# A helical minibinder against FMN-dependent NADH-azoreductase

The starting design is a 66-residue minibinder with two helices, and it finds no well-defined place on its target, the FMN-dependent NADH-azoreductase of Ferrimonas.

Target sequence: MTNLLLLHSSAREQESQSRSLCRELVASLSQTQSITLTERDLAADPLPHFSGHTLEAFYGEQSSPEIDAADRLSNRLIDELKAADVVVIGAPVYNSALPSTLKSWLDHVMRPRRTFRYHDGGIQGMLSGKRAYLVLACGGSDTGGAELQLRGPLAQMGITDLTVIHANQLDTYLRQQALARIRTRLHSVA

Starting design: MSEFEREVERLFDRLERAVERILAKLRKASSLEEARRIMQELDRVVEEFEREIMEIARKERRRQRQ

A model of the two together, with the target as the first chain:
């Protein structure tokens, strides 16, 4: 049983390339393993911005209804991430970067003593043993900046197994797997 | 080109087209449930081509024994 967290971040709910590609990828993974799916749509149900209340919830000692709400929100998002064996992140590239809604999610989950910790004068990620997929929908522009904006934070949290799939590569991968299966069968009948 | 080689080439041409059609459907799926059904269709199509390659090989073995 594989727990999979799927994050959508496309501002377009219909006819979204990144949403469609994520469905393709999850369907493909489901053919080789039993999946329990948790979906979070960061565009349809946006998170609040990182705020002074969030900062106080992470680093301070004060309490208020607003700080407690920020604390509960962050802990809920972190619990979803911790429970996942696989994280699939769909992202269009907006303005050479990740969508602001996905950046907000990163801000809420990157938390000391929950997803990373200070150790021996450095930072140690606390989330080992996870695989991540970033599905990038880009109209031909360089996506290196958007990729780095996710890879760095994930690595800081201990998630270093990141596969980046560009919009035009998934169909090629699936086609090659089907053809390889037939080629393998041909060799076996020799 | 031998008859065996021609049969295999034709099979792979048909497979390529069938896979393209199914992946085009997959891109248009509007739900995960629909996408999963289309992936199951792809598996069934590949299984059909696996059976065909076995038959082509059986025919070739008969030709070589004669």
């Amino acid at each position: 049983m594989t727990n999979l967290l799927l994050l959508h971040s496309s501002a377009r709910e219909q006819e979204s390339q990144s949403r469609s590609l994520c469905r393709e990828l999850v369907a493909s993974l489901s053919q080789t393993q039993s999946i329990t799916l948790t979906e979070r749509d960061l565009a349809a149900d946006p998170l609040p911005h990182f705020s002074g209340h969030t900062l106080e919830a992470f680093y301070g000692e004060q309490s208020s209804p607003e700080i407690d709400a920020a604390d509960r929100l962050s802990n809920r998002l972190i619990d979803e991430l911790k429970a996942a064996d696989v994280v699939v992140i769909g992202a269009p590239v907006y303005n050479s970067a990740l969508p602001s809604t996905l950046k907000s999610w990163l801000d809420h989950v990157m938390r000391p003593r929950r997803t990373f910790r200070y150790h021996d004068g450095g930072i140690q990620g606390m989330l080992s043993g996870k695989r991540a997929y970033l599905v990038l929908a880009c109209g031909g522009s360089d996506t290196g900046g958007a990729e780095l904006q996710l890879r760095g934070p994930l690595a800081q949290m201990g998630i270093t197994d990141l596969t980046v799939i560009h919009a035009n590569q998934l169909d090629t991968y699936l086609r090659q797997q089907a053809l390889a299966r037939i080629r393998t069968r041909l060799h076996s009948v020799a | 080109m031998s008859e065996f080689e021609r049969e295999v080439e034709r099979l792979f041409d048909r497979l390529e087209r069938a896979v393209e059609r199914i992946l085009a459907k997959l891109r248009k799926a509007s739900s995960l449930e629909e996408a999963r059904r289309i992936m199951q269709e792809l598996d069934r199509v590949v299984e059909e081509f696996e059976r065909e390659i076995m038959e082509i090989a059986r025919k070739e073995r008969r030709r070589q024994r004669q």

Every structure and effect described here comes from computation, and none has been measured. Each round edits the best design so far, called the template.

## The middle of each binder helix

Round 1 makes L23K in helix 1, and the design is predicted to bind worse. A hydrophobic side chain becomes a charged one, but neither version docks reliably, so contacts cannot explain the difference. The template keeps its leucine.

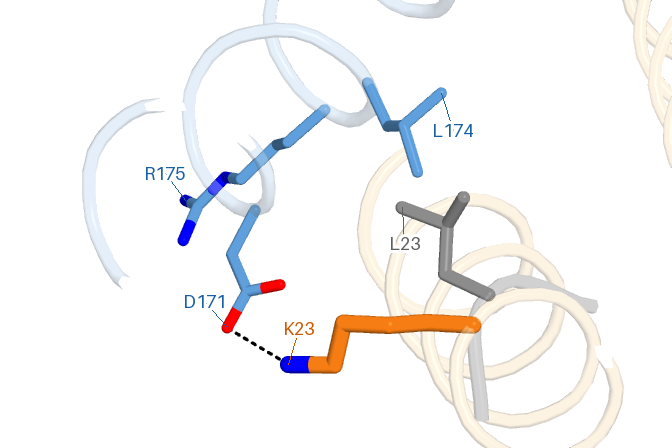
L23K beside target D171, L174 and R175, with the old side chain gray, the new one orange and target residues blue. Throughout, dashed lines are the polar contacts of just the one model drawn; the text follows the consensus of the predictions, so the two can differ.

With D43N in helix 2, round 2 brings a predicted gain. The binder now settles into a pose, with N43 hydrogen-bonded to target R181. Asparagine keeps roughly the shape of aspartate but drops the charge, and it can both donate and accept hydrogen bonds. This design becomes the template.

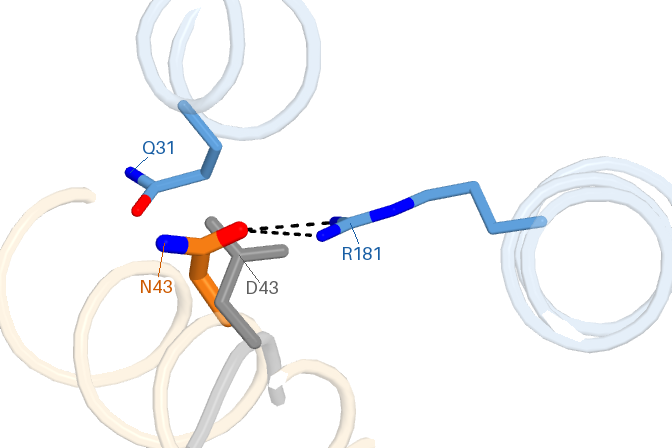
D43N with target Q31 and R181.

Round 3 tries V46L, one turn further along, and the modelled interaction gets stronger. Valine lies against target R181 and I182; the longer leucine also reaches A178, probably filling the space better. Binder V8, V19 and E50 pick up contacts, while F12 and I53 give some up. L46 is carried forward.

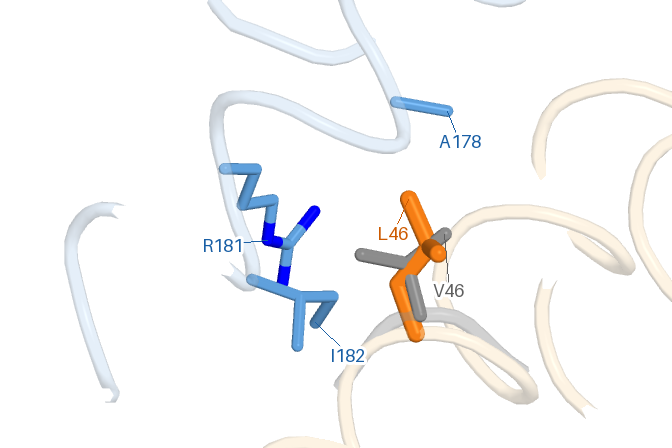
V46L with target A178, R181 and I182.

## The two ends of helix 2

Round 4 pairs A35Q with R36Q, for a predicted gain. A35 rests only on target R23, whereas Q35 lies along R23 and E24 and hydrogen-bonds to both the side chain and backbone of target S20. Position 36 touches target A27 before and after. Some contacts elsewhere lapse. The new hydrogen bonds are a plausible cause, though this round cannot separate the edits. Both enter the template.

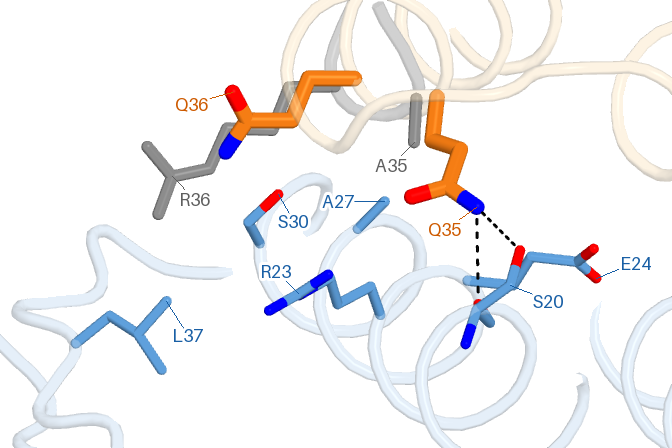
A35Q and R36Q with target S20, R23, E24, A27, S30 and L37.

Round 5 combines F4Y in helix 1 with F49Y and I53V in helix 2, and the result is predicted to bind better. Y4, like F4, only grazes target L186, and Y49 keeps the ring's contact with target I182. The smaller V53 stays on target R185 and L186 but leaves I182. Binder E16 regains target L179, while E50 loses I182. These small shifts single out no edit, and all three are kept.

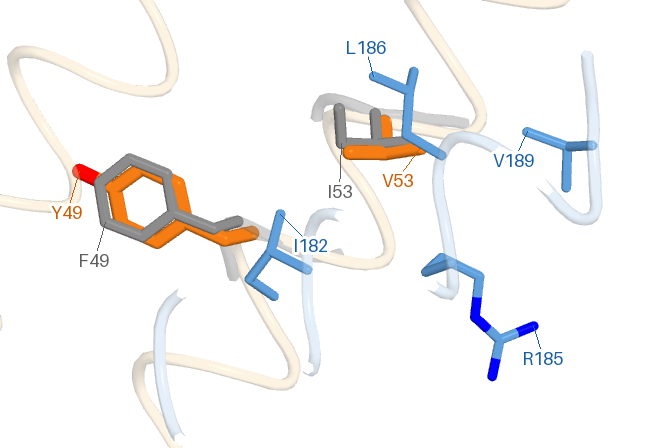
I53V and F49Y with target I182, R185, L186 and V189.

Q35A, in round 6, causes a large predicted loss. Alanine cannot make the hydrogen bonds to target S20 and merely brushes R23 and A27; binder N43 also loses its packing against target Q31. With Q36 still present, this reversal shows that Q35 matters in its own right. The template is unchanged.

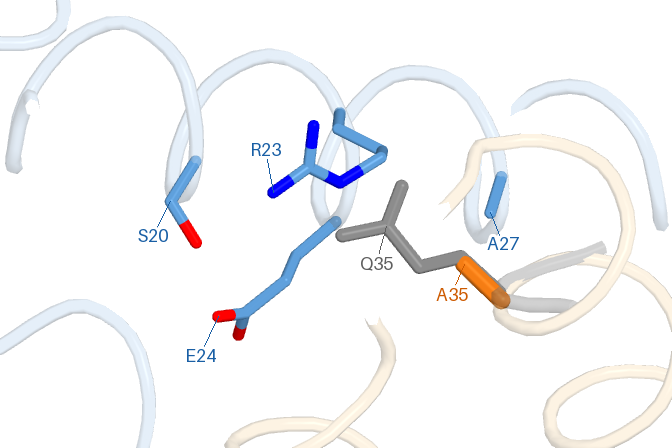
Q35A with target S20, R23, E24 and A27.

## Binder position 27 and sites along helix 2

Round 7 introduces R27S, E47T and K59A, and the modelled interaction gets much weaker. In the template, R27 of helix 1 forms a salt bridge with target D171, E47 grazes target R181, and K59 has no lasting contact. The variant has no dependable pose and is dropped. The missing salt bridge is a suspect, but three things have changed.

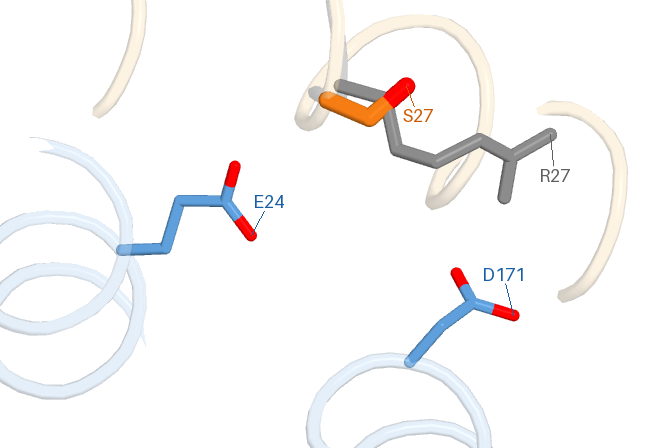
R27S overlaid on the template's pose, with target E24 and D171.

In round 8, R27S with A57V is predicted to bind far worse. A pose survives, but serine scarcely reaches target D171, and binder E16 and N43 lose packing contacts. V57 adds target A190 to alanine's contact with V189, which appears not to compensate. Neither edit is kept.

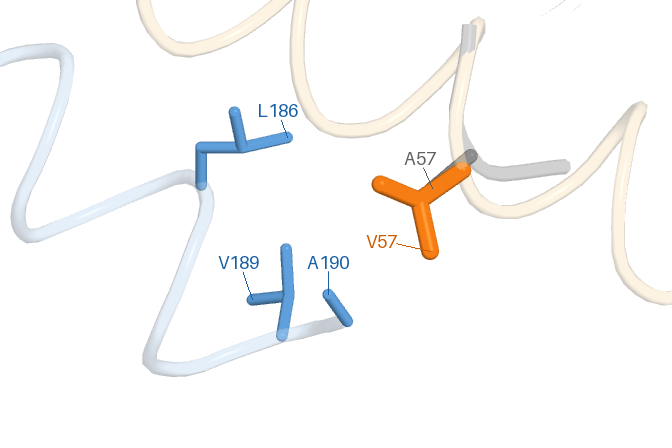
A57V with target L186, V189 and A190.

Round 9 tests R27S alone and gives a large predicted loss. The pose becomes uncertain, suggesting that the bridge to target D171 helps hold the binder in place; serine is too short and has no charge. This edit could account for the previous two results by itself. R27 stays.

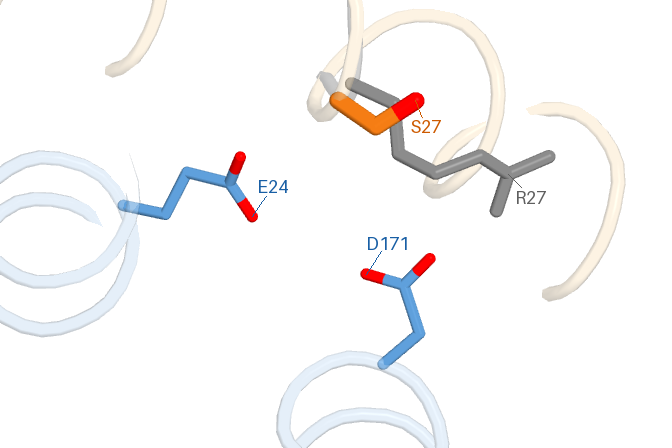
R27S with target E24 and D171.

R27S, M39A and R58A make up round 10, where predicted binding again falls sharply. In the template, M39 spreads over target A27, S28 and Q31, while R58 makes no regular contact. The variant docks unreliably and is discarded. Since R27S does that alone, the effects of the alanines remain unknown.

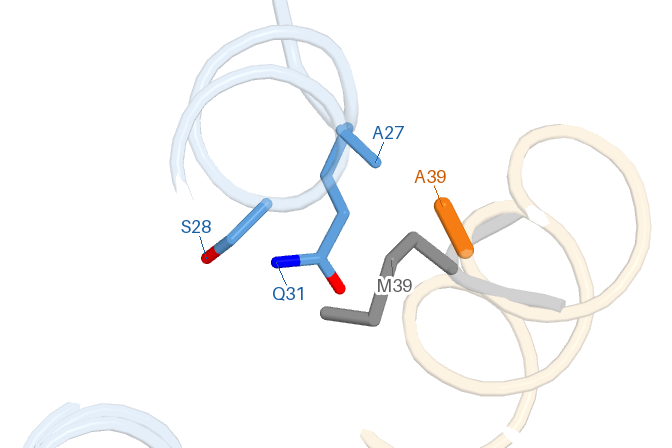
M39A overlaid on the template's pose, with target A27, S28 and Q31.

## The polar residues around target R181

Round 11 applies N43D, and the modelled interaction becomes far weaker. N43 hydrogen-bonds to target R181, packs against target Q31 and makes a backbone hydrogen bond with it. Aspartate forms a salt bridge with R181 but loses Q31. Binder E50 gains a bridge to target R185, yet Q35 loses its bond to the S20 backbone and M54 leaves target V189. As round 2 also favors asparagine, a neutral amide linking two target helices seems worth more here than an ion pair. N43 is retained.

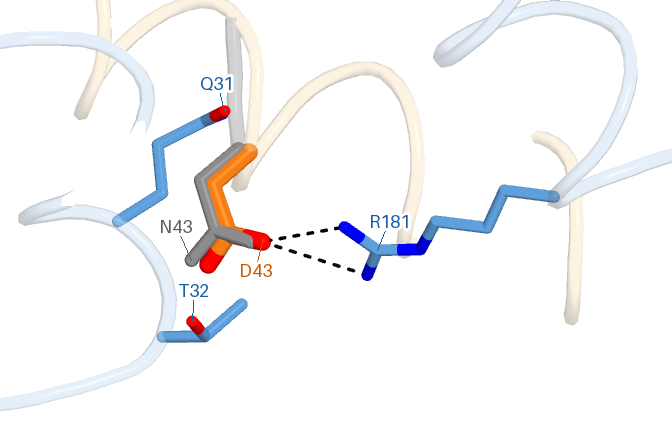
N43D with target Q31, T32 and R181.

E48R, in round 12, leaves predicted binding about the same. Neither side chain keeps in touch with the target, which probably explains why reversing the charge matters so little. The template keeps E48.

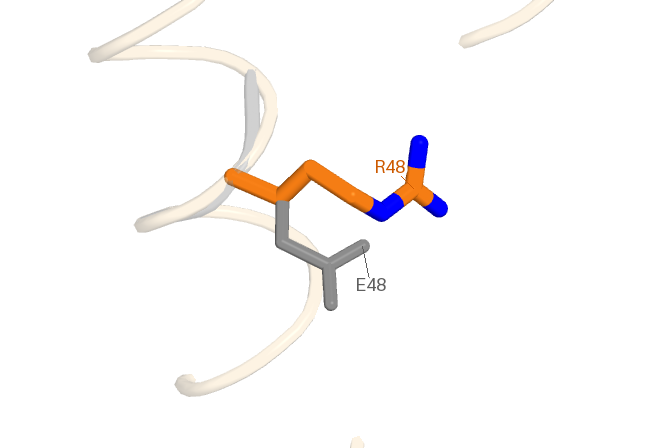
E48R, with no target residue near enough to draw.

## Along target residues 179 to 185

Round 13 makes L11Q in helix 1, at a large predicted loss. L11 only skims target I182, yet with glutamine no reliable pose remains. So light a contact does not explain the result; the leucine may instead support the binder's own hydrophobic core. It stays.

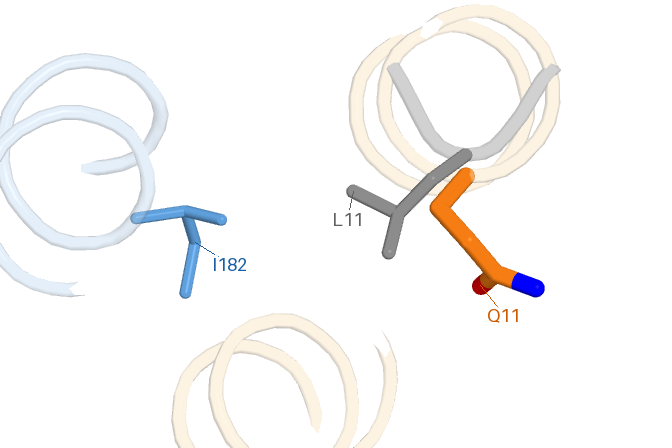
L11Q overlaid on the template's pose, with target I182.

After E50R in round 14, the design is predicted to bind much worse. E50 forms a salt bridge with target R181 and lies against R185. Arginine would put a positive charge beside both, and repulsion is a likely reason the pose dissolves. The edit is rejected.

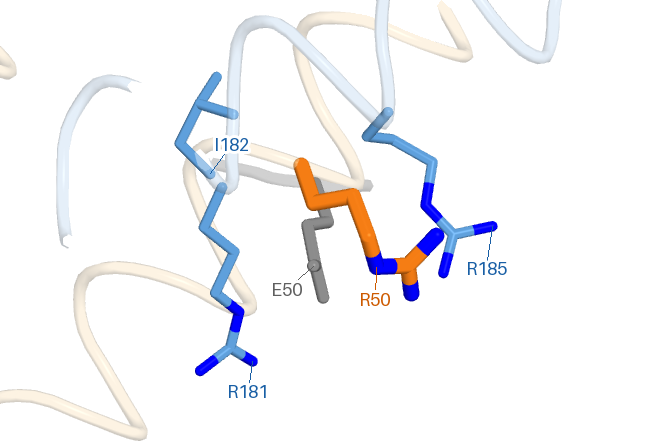
E50R overlaid on the template's pose, with target R181, I182 and R185.

## Helix 1 opposite target D171 and L179

Round 15 tries R27Q, and the modelled interaction weakens greatly. Glutamine is longer than serine and still polar, but it too leaves the docking uncertain. Together, the two edits suggest that target D171 calls for a positive partner. The template keeps R27.

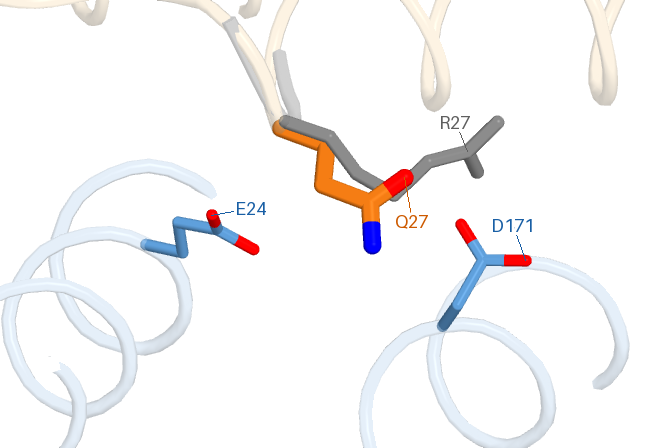
R27Q overlaid on the template's pose, with target E24 and D171.

Round 16, E16V, yields a large predicted loss. E16 rests against target L179, and the valine variant has no settled pose. Although more hydrophobic, valine is shorter and less suited to a helix, and either property might be responsible. E16 remains.

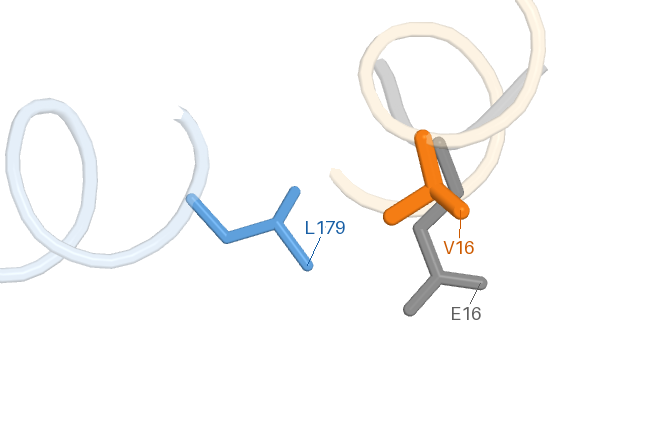
E16V overlaid on the template's pose, with target L179.

## The whole interface

The best design is the template from round 5, carrying F4Y, A35Q, R36Q, D43N, V46L, F49Y and I53V. It is predicted to bind far better than the starting design, and its interface is modelled with confidence.

Final design: MSEYEREVERLFDRLERAVERILAKLRKASSLEEQQRIMQELNRVLEEYEREVMEIARKERRRQRQ

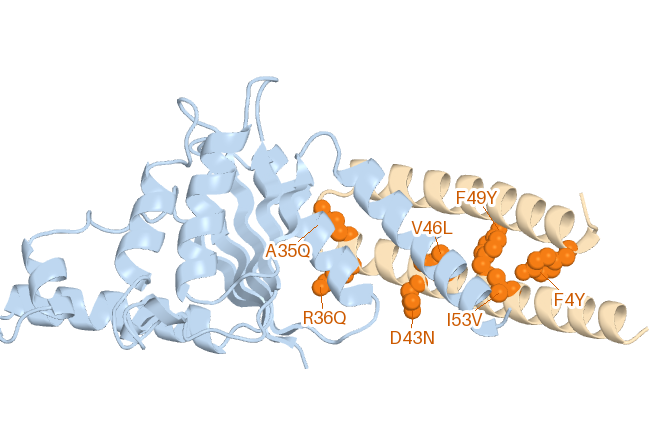
The final complex, with the target pale blue, the binder pale orange and side chains that differ from the start as orange spheres.

The predictions favor a binder that covers the target helix from L174 to V189 with mostly hydrophobic side chains. Leucine does better than valine at binder position 46, against target A178, R181 and I182. Binder V8, F12, L15, V19, L23, Y49, V53, M54 and A57 extend this surface, though most are not tested individually. M39 lies on the other target helix, at A27, S28 and Q31.

Around this packing, the predictions favor four polar anchors on the binder: arginine at 27 for target D171, glutamine at 35 for target S20, asparagine at 43 between target Q31 and R181, and glutamate at 50 for target R181. They disfavor a neutral residue at 27, alanine at 35, a negative charge at 43 and a positive one at 50. Glutamine at 11, valine at 16 and, in the starting design, lysine at 23 also weaken predicted binding, whereas position 48, away from the interface, tolerates a reversed charge.